# Redesigning a minibinder for holo-[acyl-carrier-protein] synthase

The target is holo-[acyl-carrier-protein] synthase from *Leifsonia xyli* subsp. *xyli*.

Target sequence: MIAGIGVDVVDLARFGRSLARTPALRDRLFTEAERGLPVHSLAARFAAKEALIKALGGSEGVRWHDLEIVSDEERNPAFVLRNVVERQALERGIAHIHVSMSHDAGIATAFVVLERDS

Starting binder: HKLSVAEKKKAADEFIDEYAKRNPELKEITEKLSSLATRYFDLVEAGDELSKDVEARLFLFMGEHLDDDDFDELKAILQ

Computed backbone of the complex, before any changes:
């Protein structure tokens, strides 16, 4: 059963300028494992984190580092949730988190669907 | 000397109010900007480290919607 949906769009040029203008943002927004990625991949991950927050209904107390996106061996994205957001997902009975990311035409976009078993 | 958190909050609120008057068609943007700034200052006053995560979101939102002069002015108030 779908428990939430979120979508977000990020302008690649503006996102890149923001990171260049305020270098501390990269460290604040992304885990150590994520930081080495190219800017278009970082923009997509930021869009995915925003989409997840929207799907959860604007989770207060959620930190950016608690929303890590990893790639499996087939290059499919998946969330690893920790701390407050992990607990919130468990309390809501969220069994599966689906994420898709893309970048084209000067934007990065992400789509998140939350499923619970009941 | 240096402004208190309360004085910075007031200065930020005045900036955003003036921005809204200059851009009446951008109500959703100015409301979001105000909401993020309020959340930021509330967390700073509480001594909550989450303020840094909200600050990051605020700076990205400012970069998305403000021109360089407005961005620089508001950033100076927040710091």
């Amino acid at each position: 059963m779908i428990a939430g949906i979120g979508v977000d769009v990020v302008d690649l040029a503006r996102f890149g300028r923001s990171l260049a203008r305020t270098p501390a943002l990269r460290d604040r927004l992304f885990t150590e494992a994520e930081r080495g990625l190219p800017v278009h991949s970082l923009a997509a991950r930021f869009a995915a984190k925003e989409a997840l927050i929207k799907a959860l209904g604007g989770s207060e107390g959620v930190r950016w580092h608690d929303l890590e996106i990893v790639s499996d061996e087939e290059r499919n994205p998946a969330f690893v949730l920790r701390n407050v957001v992990e607990r919130q997902a468990l309390e809501r009975g969220i069994a599966h988190i689906h994420v898709s990311m893309s970048h084209d035409a000067g934007i990065a976009t992400a789509f998140v669907v939350l499923e619970r078993d009941s | 000397h240096k402004l208190s958190v309360a004085e910075k909050k007031k200065a930020a609120d005045e900036f955003i109010d003036e921005y809204a008057k200059r851009n009446p068609e951008l109500k959703e943007i100015t409301e979001k900007l105000s909401s993020l700034a309020t959340r930021y200052f509330d967390l700073v006053e509480a001594g909550d480290e989450l303020s840094k995560d909200v600050e990051a979101r605020l700076f990205l939102f400012m970069g998305e919607h403000l021109d360089d002069d407005d961005f620089d002015e508001l950033k100076a108030i927040l710091q």

However plausible they look, all structures and binding effects here are computed, not measured.

## 1. What does D53Y do to binding?

It reduces predicted binding. On the binder's third helix, Asp53 forms a salt bridge with target Arg28, rests against Arg63 and Trp64, and makes backbone hydrogen bonds with Trp64. Tyrosine keeps only the packing. Binder Glu64 also loses its bond to target Arg14, and new salt bridges elsewhere apparently cannot compensate. The starting design remains the incumbent, the best so far.

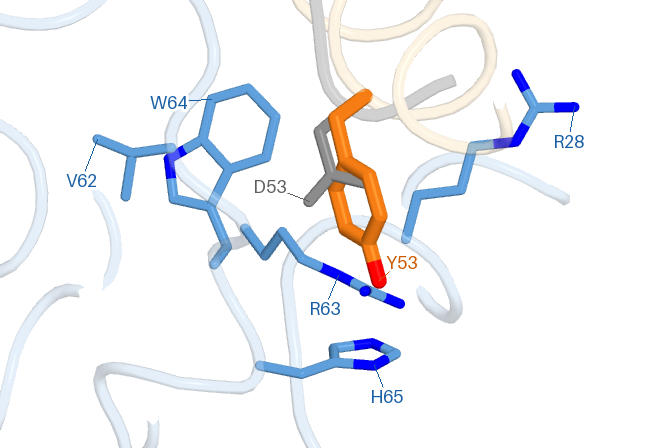
D53Y, with the old side chain in gray, the new one in orange, and target residues including Arg28, Arg63 and Trp64 in blue. Each close-up shows one of several predicted models, with close polar atoms joined by dashes; the description keeps to bonds found in a majority of the models.

## 2. Is binding gained or reduced with E64H and D68S?

Reduced, the prediction says. His64 keeps the binder's backbone hydrogen bond to target Arg14 and adds further contact with it. On the fourth helix, however, Ser68 only grazes target Arg21, where Asp68 made a salt bridge. That loss may be the cause, though neither substitution is tested alone.

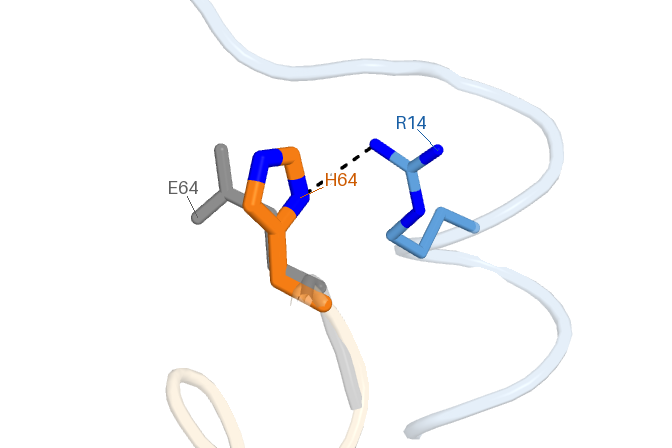
E64H beside target Arg14.

## 3. Does binding go down after D53L?

Yes, predicted binding falls sharply. Leucine lies against target Val62 and Trp64 and keeps a hydrogen bond through its own backbone, but its side chain can neither pair with Arg28 nor bond to Trp64. Binder Lys52 and Ala56 also lose their packing against target Arg28, suggesting that aspartate helps seat this stretch of helix.

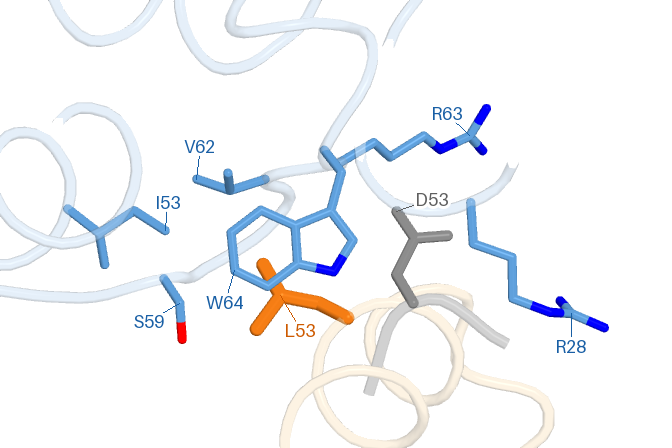
D53L among target Arg28, Val62, Arg63 and Trp64.

## 4. Does L60T damage the interface?

No, binding is expected to hold. Binder Leu60, on the third helix, meets a hydrophobic patch of target Phe15, Leu25, Leu29 and Phe46. The smaller threonine reaches only the phenylalanines, while binder Leu66 gains a backbone hydrogen bond to target Arg14, perhaps offsetting the loss. A tie leaves the incumbent in place.

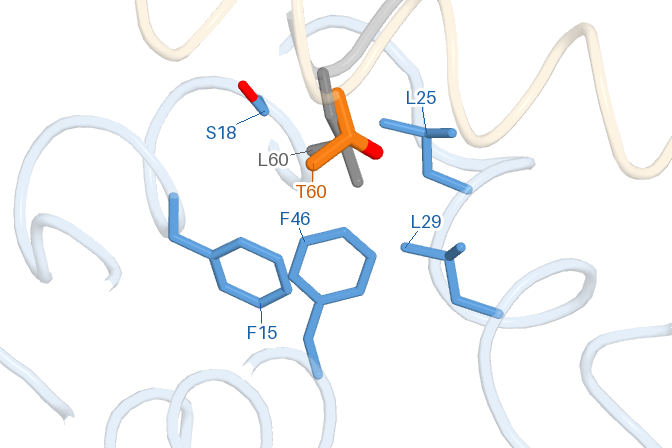
L60T with target Phe15, Leu25, Leu29 and Phe46.

## 5. What is the outcome of L50Y with R57A?

No meaningful shift is predicted. Binder Leu50 touches Gly61 in a target loop; tyrosine extends that contact to Val62 and Arg63 and hydrogen-bonds to the loop's backbone. Meanwhile, trimming binder Arg57 to alanine removes a salt bridge with target Glu50 and most contact with Trp64. A gain and a loss may be cancelling, and the candidate is set aside.

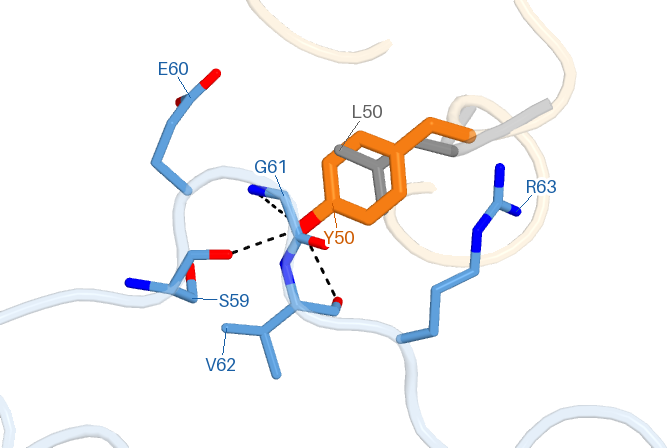
L50Y alongside target residues Ser59 through Arg63.

## 6. Does D68N strengthen or weaken binding?

Neither; modelled binding is about the same. Asparagine trades the binder's salt bridge with target Arg21 for a hydrogen bond, with small rearrangements elsewhere. A neutral polar contact seems sufficient here, possibly because binder Asp72 also pairs with that arginine. The incumbent keeps Asp68.

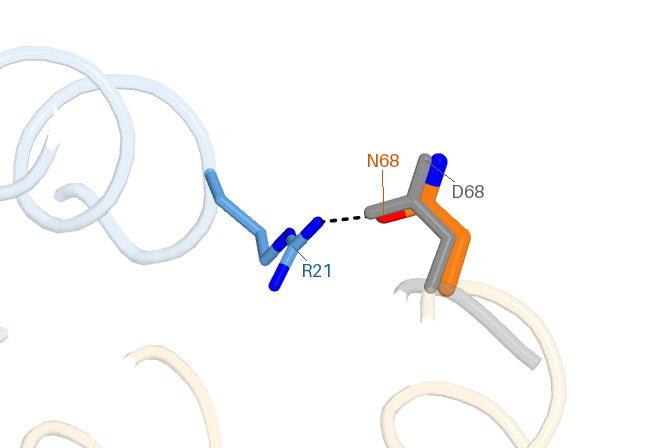
D68N next to target Arg21.

## 7. Does binding drop after L60M and E64K?

No, predicted binding rises instead. The flexible Met60 stays on target Phe15, Leu29 and Phe46, exchanging Leu25 for Ser18. Lys64 retains the backbone hydrogen bond to target Arg14, and binder Leu66 adds its own. Either a better hydrophobic fit or the charge reversal could be responsible. Both substitutions carry forward in the new incumbent.

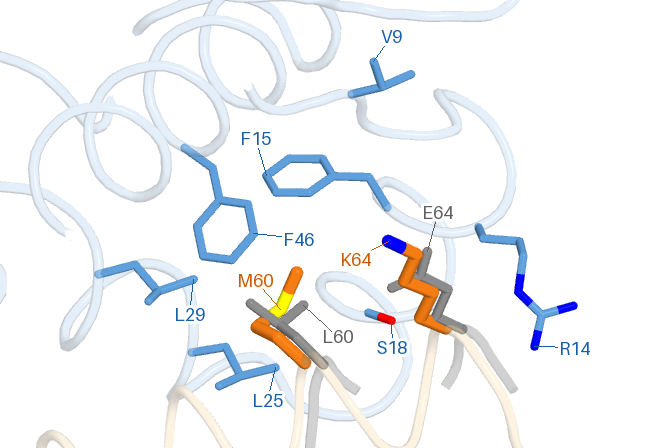
L60M and E64K with target Arg14, Phe15, Ser18, Leu25, Leu29 and Phe46.

## 8. Does D53L harm the new incumbent's interface?

Yes, predicted binding suffers badly. This candidate cannot be placed reliably on the target, so its contacts are unknown. As before, leucine lacks the carboxylate that engages target Arg28 and the Trp64 backbone, which is the likely problem.

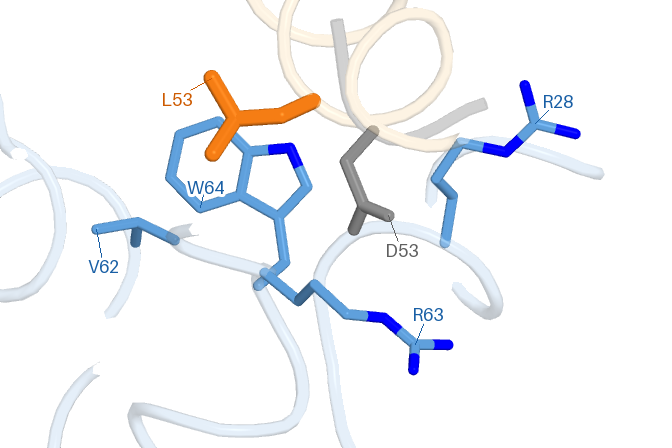
D53L near target Arg28, Val62, Arg63 and Trp64.

## 9. What happens to binding with D53E and K64R?

A reduction is predicted. Binder Glu53 preserves aspartate's contacts with target Arg28, Arg63 and Trp64. Binder Arg64 keeps the backbone bond to target Arg14 and even adds a salt bridge with Asp8. These contacts do not explain the decline, and neither substitution is kept.

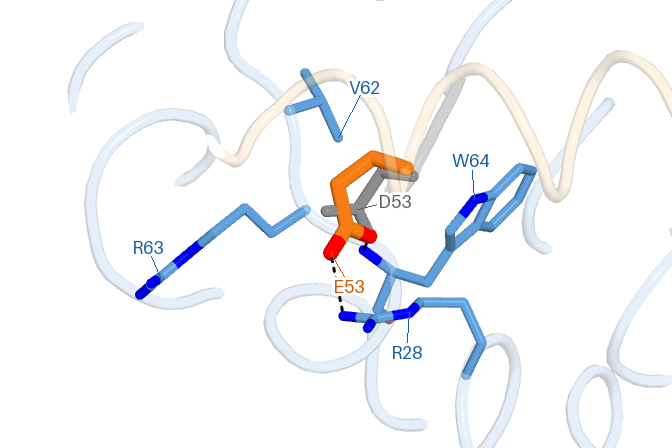
D53E with target Arg28, Val62, Arg63 and Trp64.

## 10. Is binding gained or lost with A56K and D68K?

Lost, by a wide computed margin, and no dependable bound structure emerges. In the incumbent, little Ala56 tucks against target Arg28 and Leu29, while Asp68 pairs with target Arg17 and Arg21. Lysine could crowd the first site and meet repulsion at both, but the blame cannot be divided.

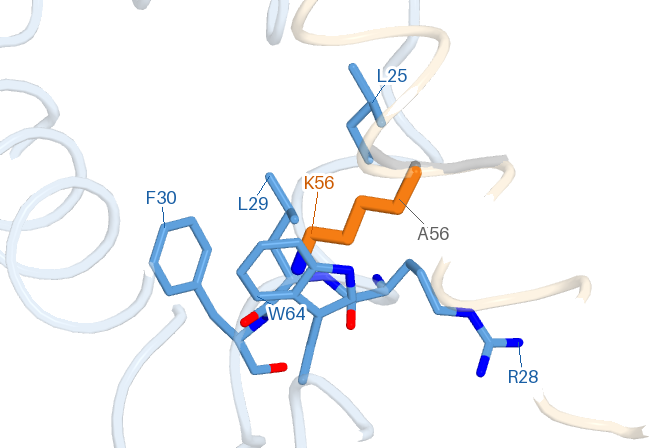
A56K overlaid on the incumbent's pose, near target Leu25, Arg28, Leu29 and Trp64.

## 11. Does binding decline after R57V?

Yes, it is predicted to decline steeply. Valine still touches target Trp64 but cannot replace the salt bridge from binder Arg57 to target Glu50. That pairing probably matters, although candidate 5 loses it without a net penalty. Tyr50 may compensate in that binder, or the branched valine may suit a helix less well than alanine does.

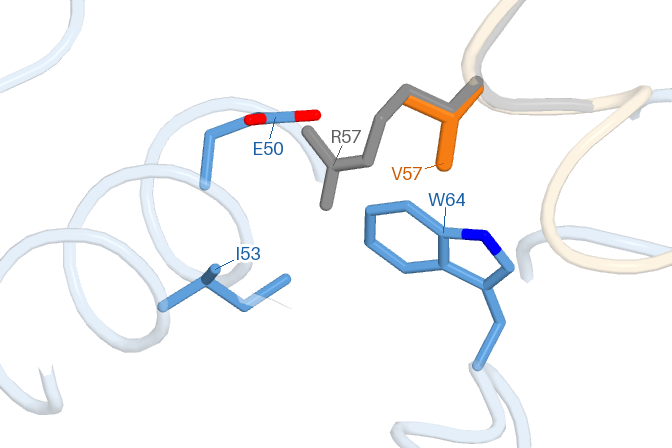
R57V with target Glu50, Ile53 and Trp64.

## 12. Would H65E damage the interface?

Yes, binding is expected to suffer greatly, and the candidate's position on the target becomes uncertain. Binder His65, at the end of the third helix, only brushes target Arg14, so its contacts offer little explanation. Glutamate might disturb the neighboring backbone that bonds to Arg14, but that is speculation.

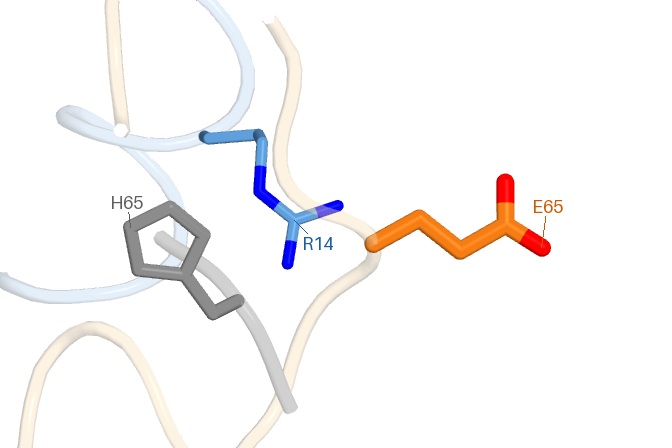
H65E overlaid on the incumbent's pose, beside target Arg14.

## 13. What does D53E do on its own?

It lowers predicted binding. Glu53 keeps the packing against target Arg63 and Trp64 and the hydrogen bonds to Trp64, but this time lacks the Arg28 salt bridge. Since candidate 9 keeps that bridge and also falls behind, the shared problem may be glutamate's extra length.

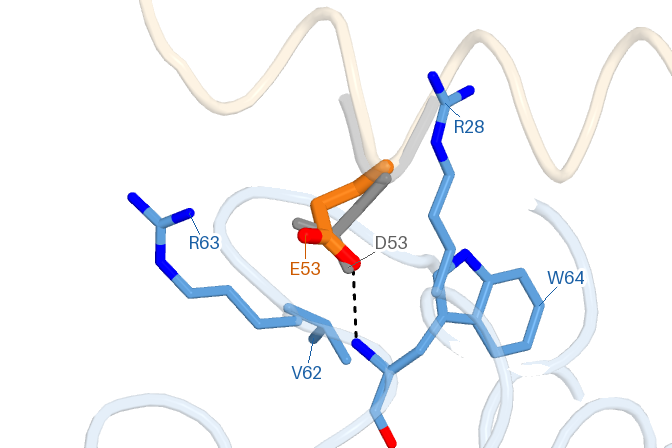
D53E beside target Arg28, Val62, Arg63 and Trp64.

## 14. Is binding improved or reduced with A56F?

Greatly reduced in the prediction, with no trustworthy pose to inspect. Phenylalanine puts a large ring where binder Ala56 fits a methyl group against target Arg28 and Leu29. Lack of room is a reasonable inference, and it also fits the lysine in candidate 10.

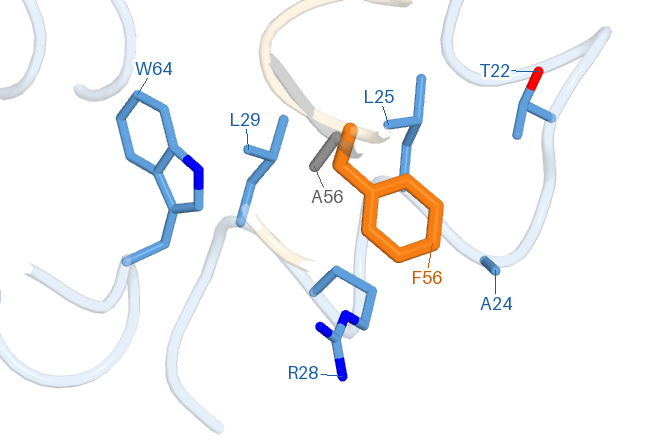
A56F among target Leu25, Arg28, Leu29 and Trp64.

## 15. Does binding go down after F71Y?

No, computed binding goes up. On the binder's fourth helix, Phe71 lies against target Arg21. Tyrosine preserves that contact and adds a hydrogen bond to Thr22, in a target loop. The added hydroxyl probably accounts for the gain, which comes even as binder Met60 loses touch with target Ser18. This candidate becomes the incumbent.

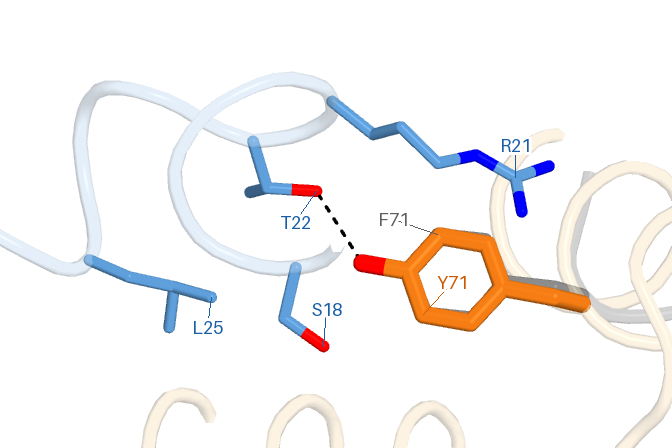
F71Y with target Ser18, Arg21, Thr22 and Leu25.

## 16. Do D13L and F59Y hurt the interface?

No, predicted binding holds. Position 13, on the binder's first helix, has no persistent target contact as either residue. On the third helix, Tyr59 keeps phenylalanine's contact with target Leu25 and also reaches Thr22, though without a hydrogen bond. The incumbent stays.

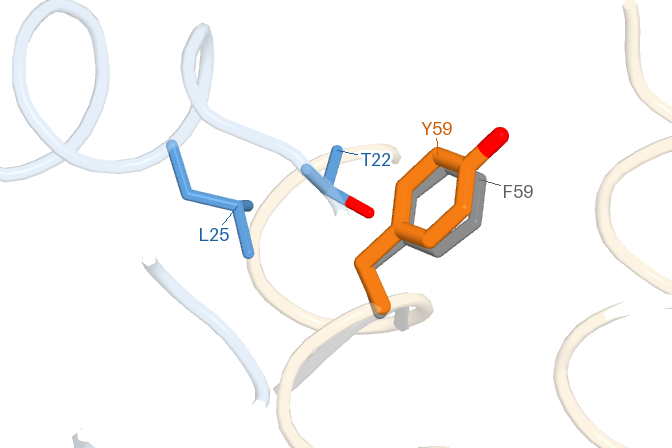
F59Y beside target Thr22 and Leu25.

## 17. What is the effect of L50F with K52H?

Modelled binding shows no real shift. Binder Phe50 adds target Val62 to leucine's contacts with Gly61 and Arg63. Replacing binder Lys52 with histidine removes a positive charge beside target Arg28, along with most of the packing there, and binder Glu55 now pairs with that arginine. These attractive-looking trades are not enough to displace the incumbent.

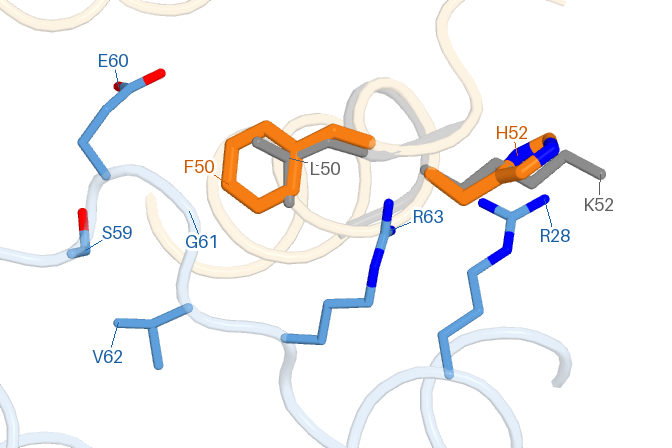
L50F and K52H with target Arg28, Gly61, Val62 and Arg63.

## 18. Is binding gained or reduced with L66M?

Neither; the prediction is essentially unchanged. In the loop between the binder's third and fourth helices, both Leu66 and Met66 hydrogen-bond to target Arg14 through the backbone. That may be why the swap matters little, and leucine stays.

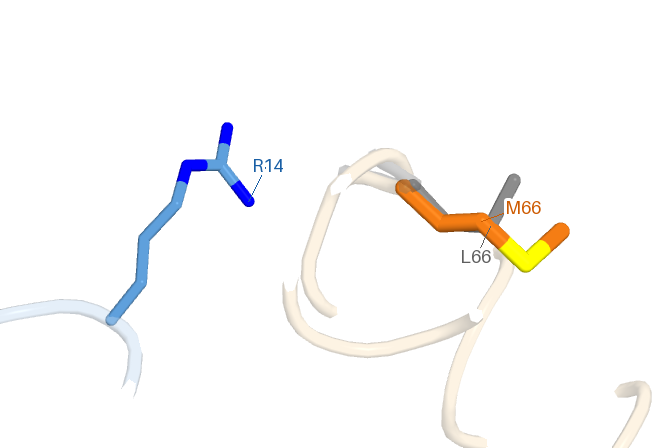
L66M next to target Arg14.

## What this target wants from a binder

The best design overall is candidate 15, carrying L60M, E64K and F71Y. It is predicted to bind better than the starting design, with a confidently modelled interface.

Final binder: HKLSVAEKKKAADEFIDEYAKRNPELKEITEKLSSLATRYFDLVEAGDELSKDVEARLFMFMGKHLDDDDYDELKAILQ

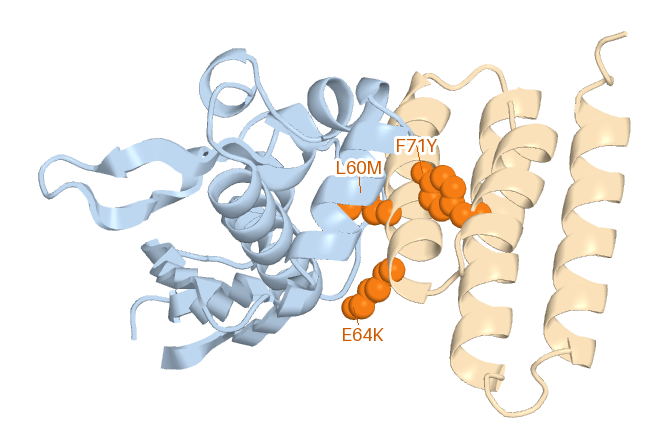
The final complex, with the target in pale blue, the binder in pale orange, and the side chains from L60M, E64K and F71Y as orange spheres.

Along the binder's third helix, the predictions favor aspartate at 53, a small residue at 56 and arginine at 57, opposite target Glu50. Asp53 bonds to the target's Trp64 backbone and pairs with a nearby arginine, Arg28 at the start and Arg63 in the final model. Binder Met60, favored together with Lys64, covers the hydrophobic patch of target Phe15, Leu29 and Phe46.

Further along, the binder holds target Arg14 through the backbone of Gly63, Lys64 and Leu66. Its Asp68 and Asp72 face target Arg21, with asparagine tolerated at 68, and Tyr71 offers a ring for target Arg21 and a hydrogen bond for Thr22. Binder positions 50, 52, 59 and 66 accept the substitutions tried, mostly in pairs, without net benefit.

The predictions argue against replacing Asp53, even with glutamate, and against bulk at 56, valine at 57 or glutamate at 65. Adding lysines at 56 and 68 together, facing the target's arginines, is also strongly disfavored.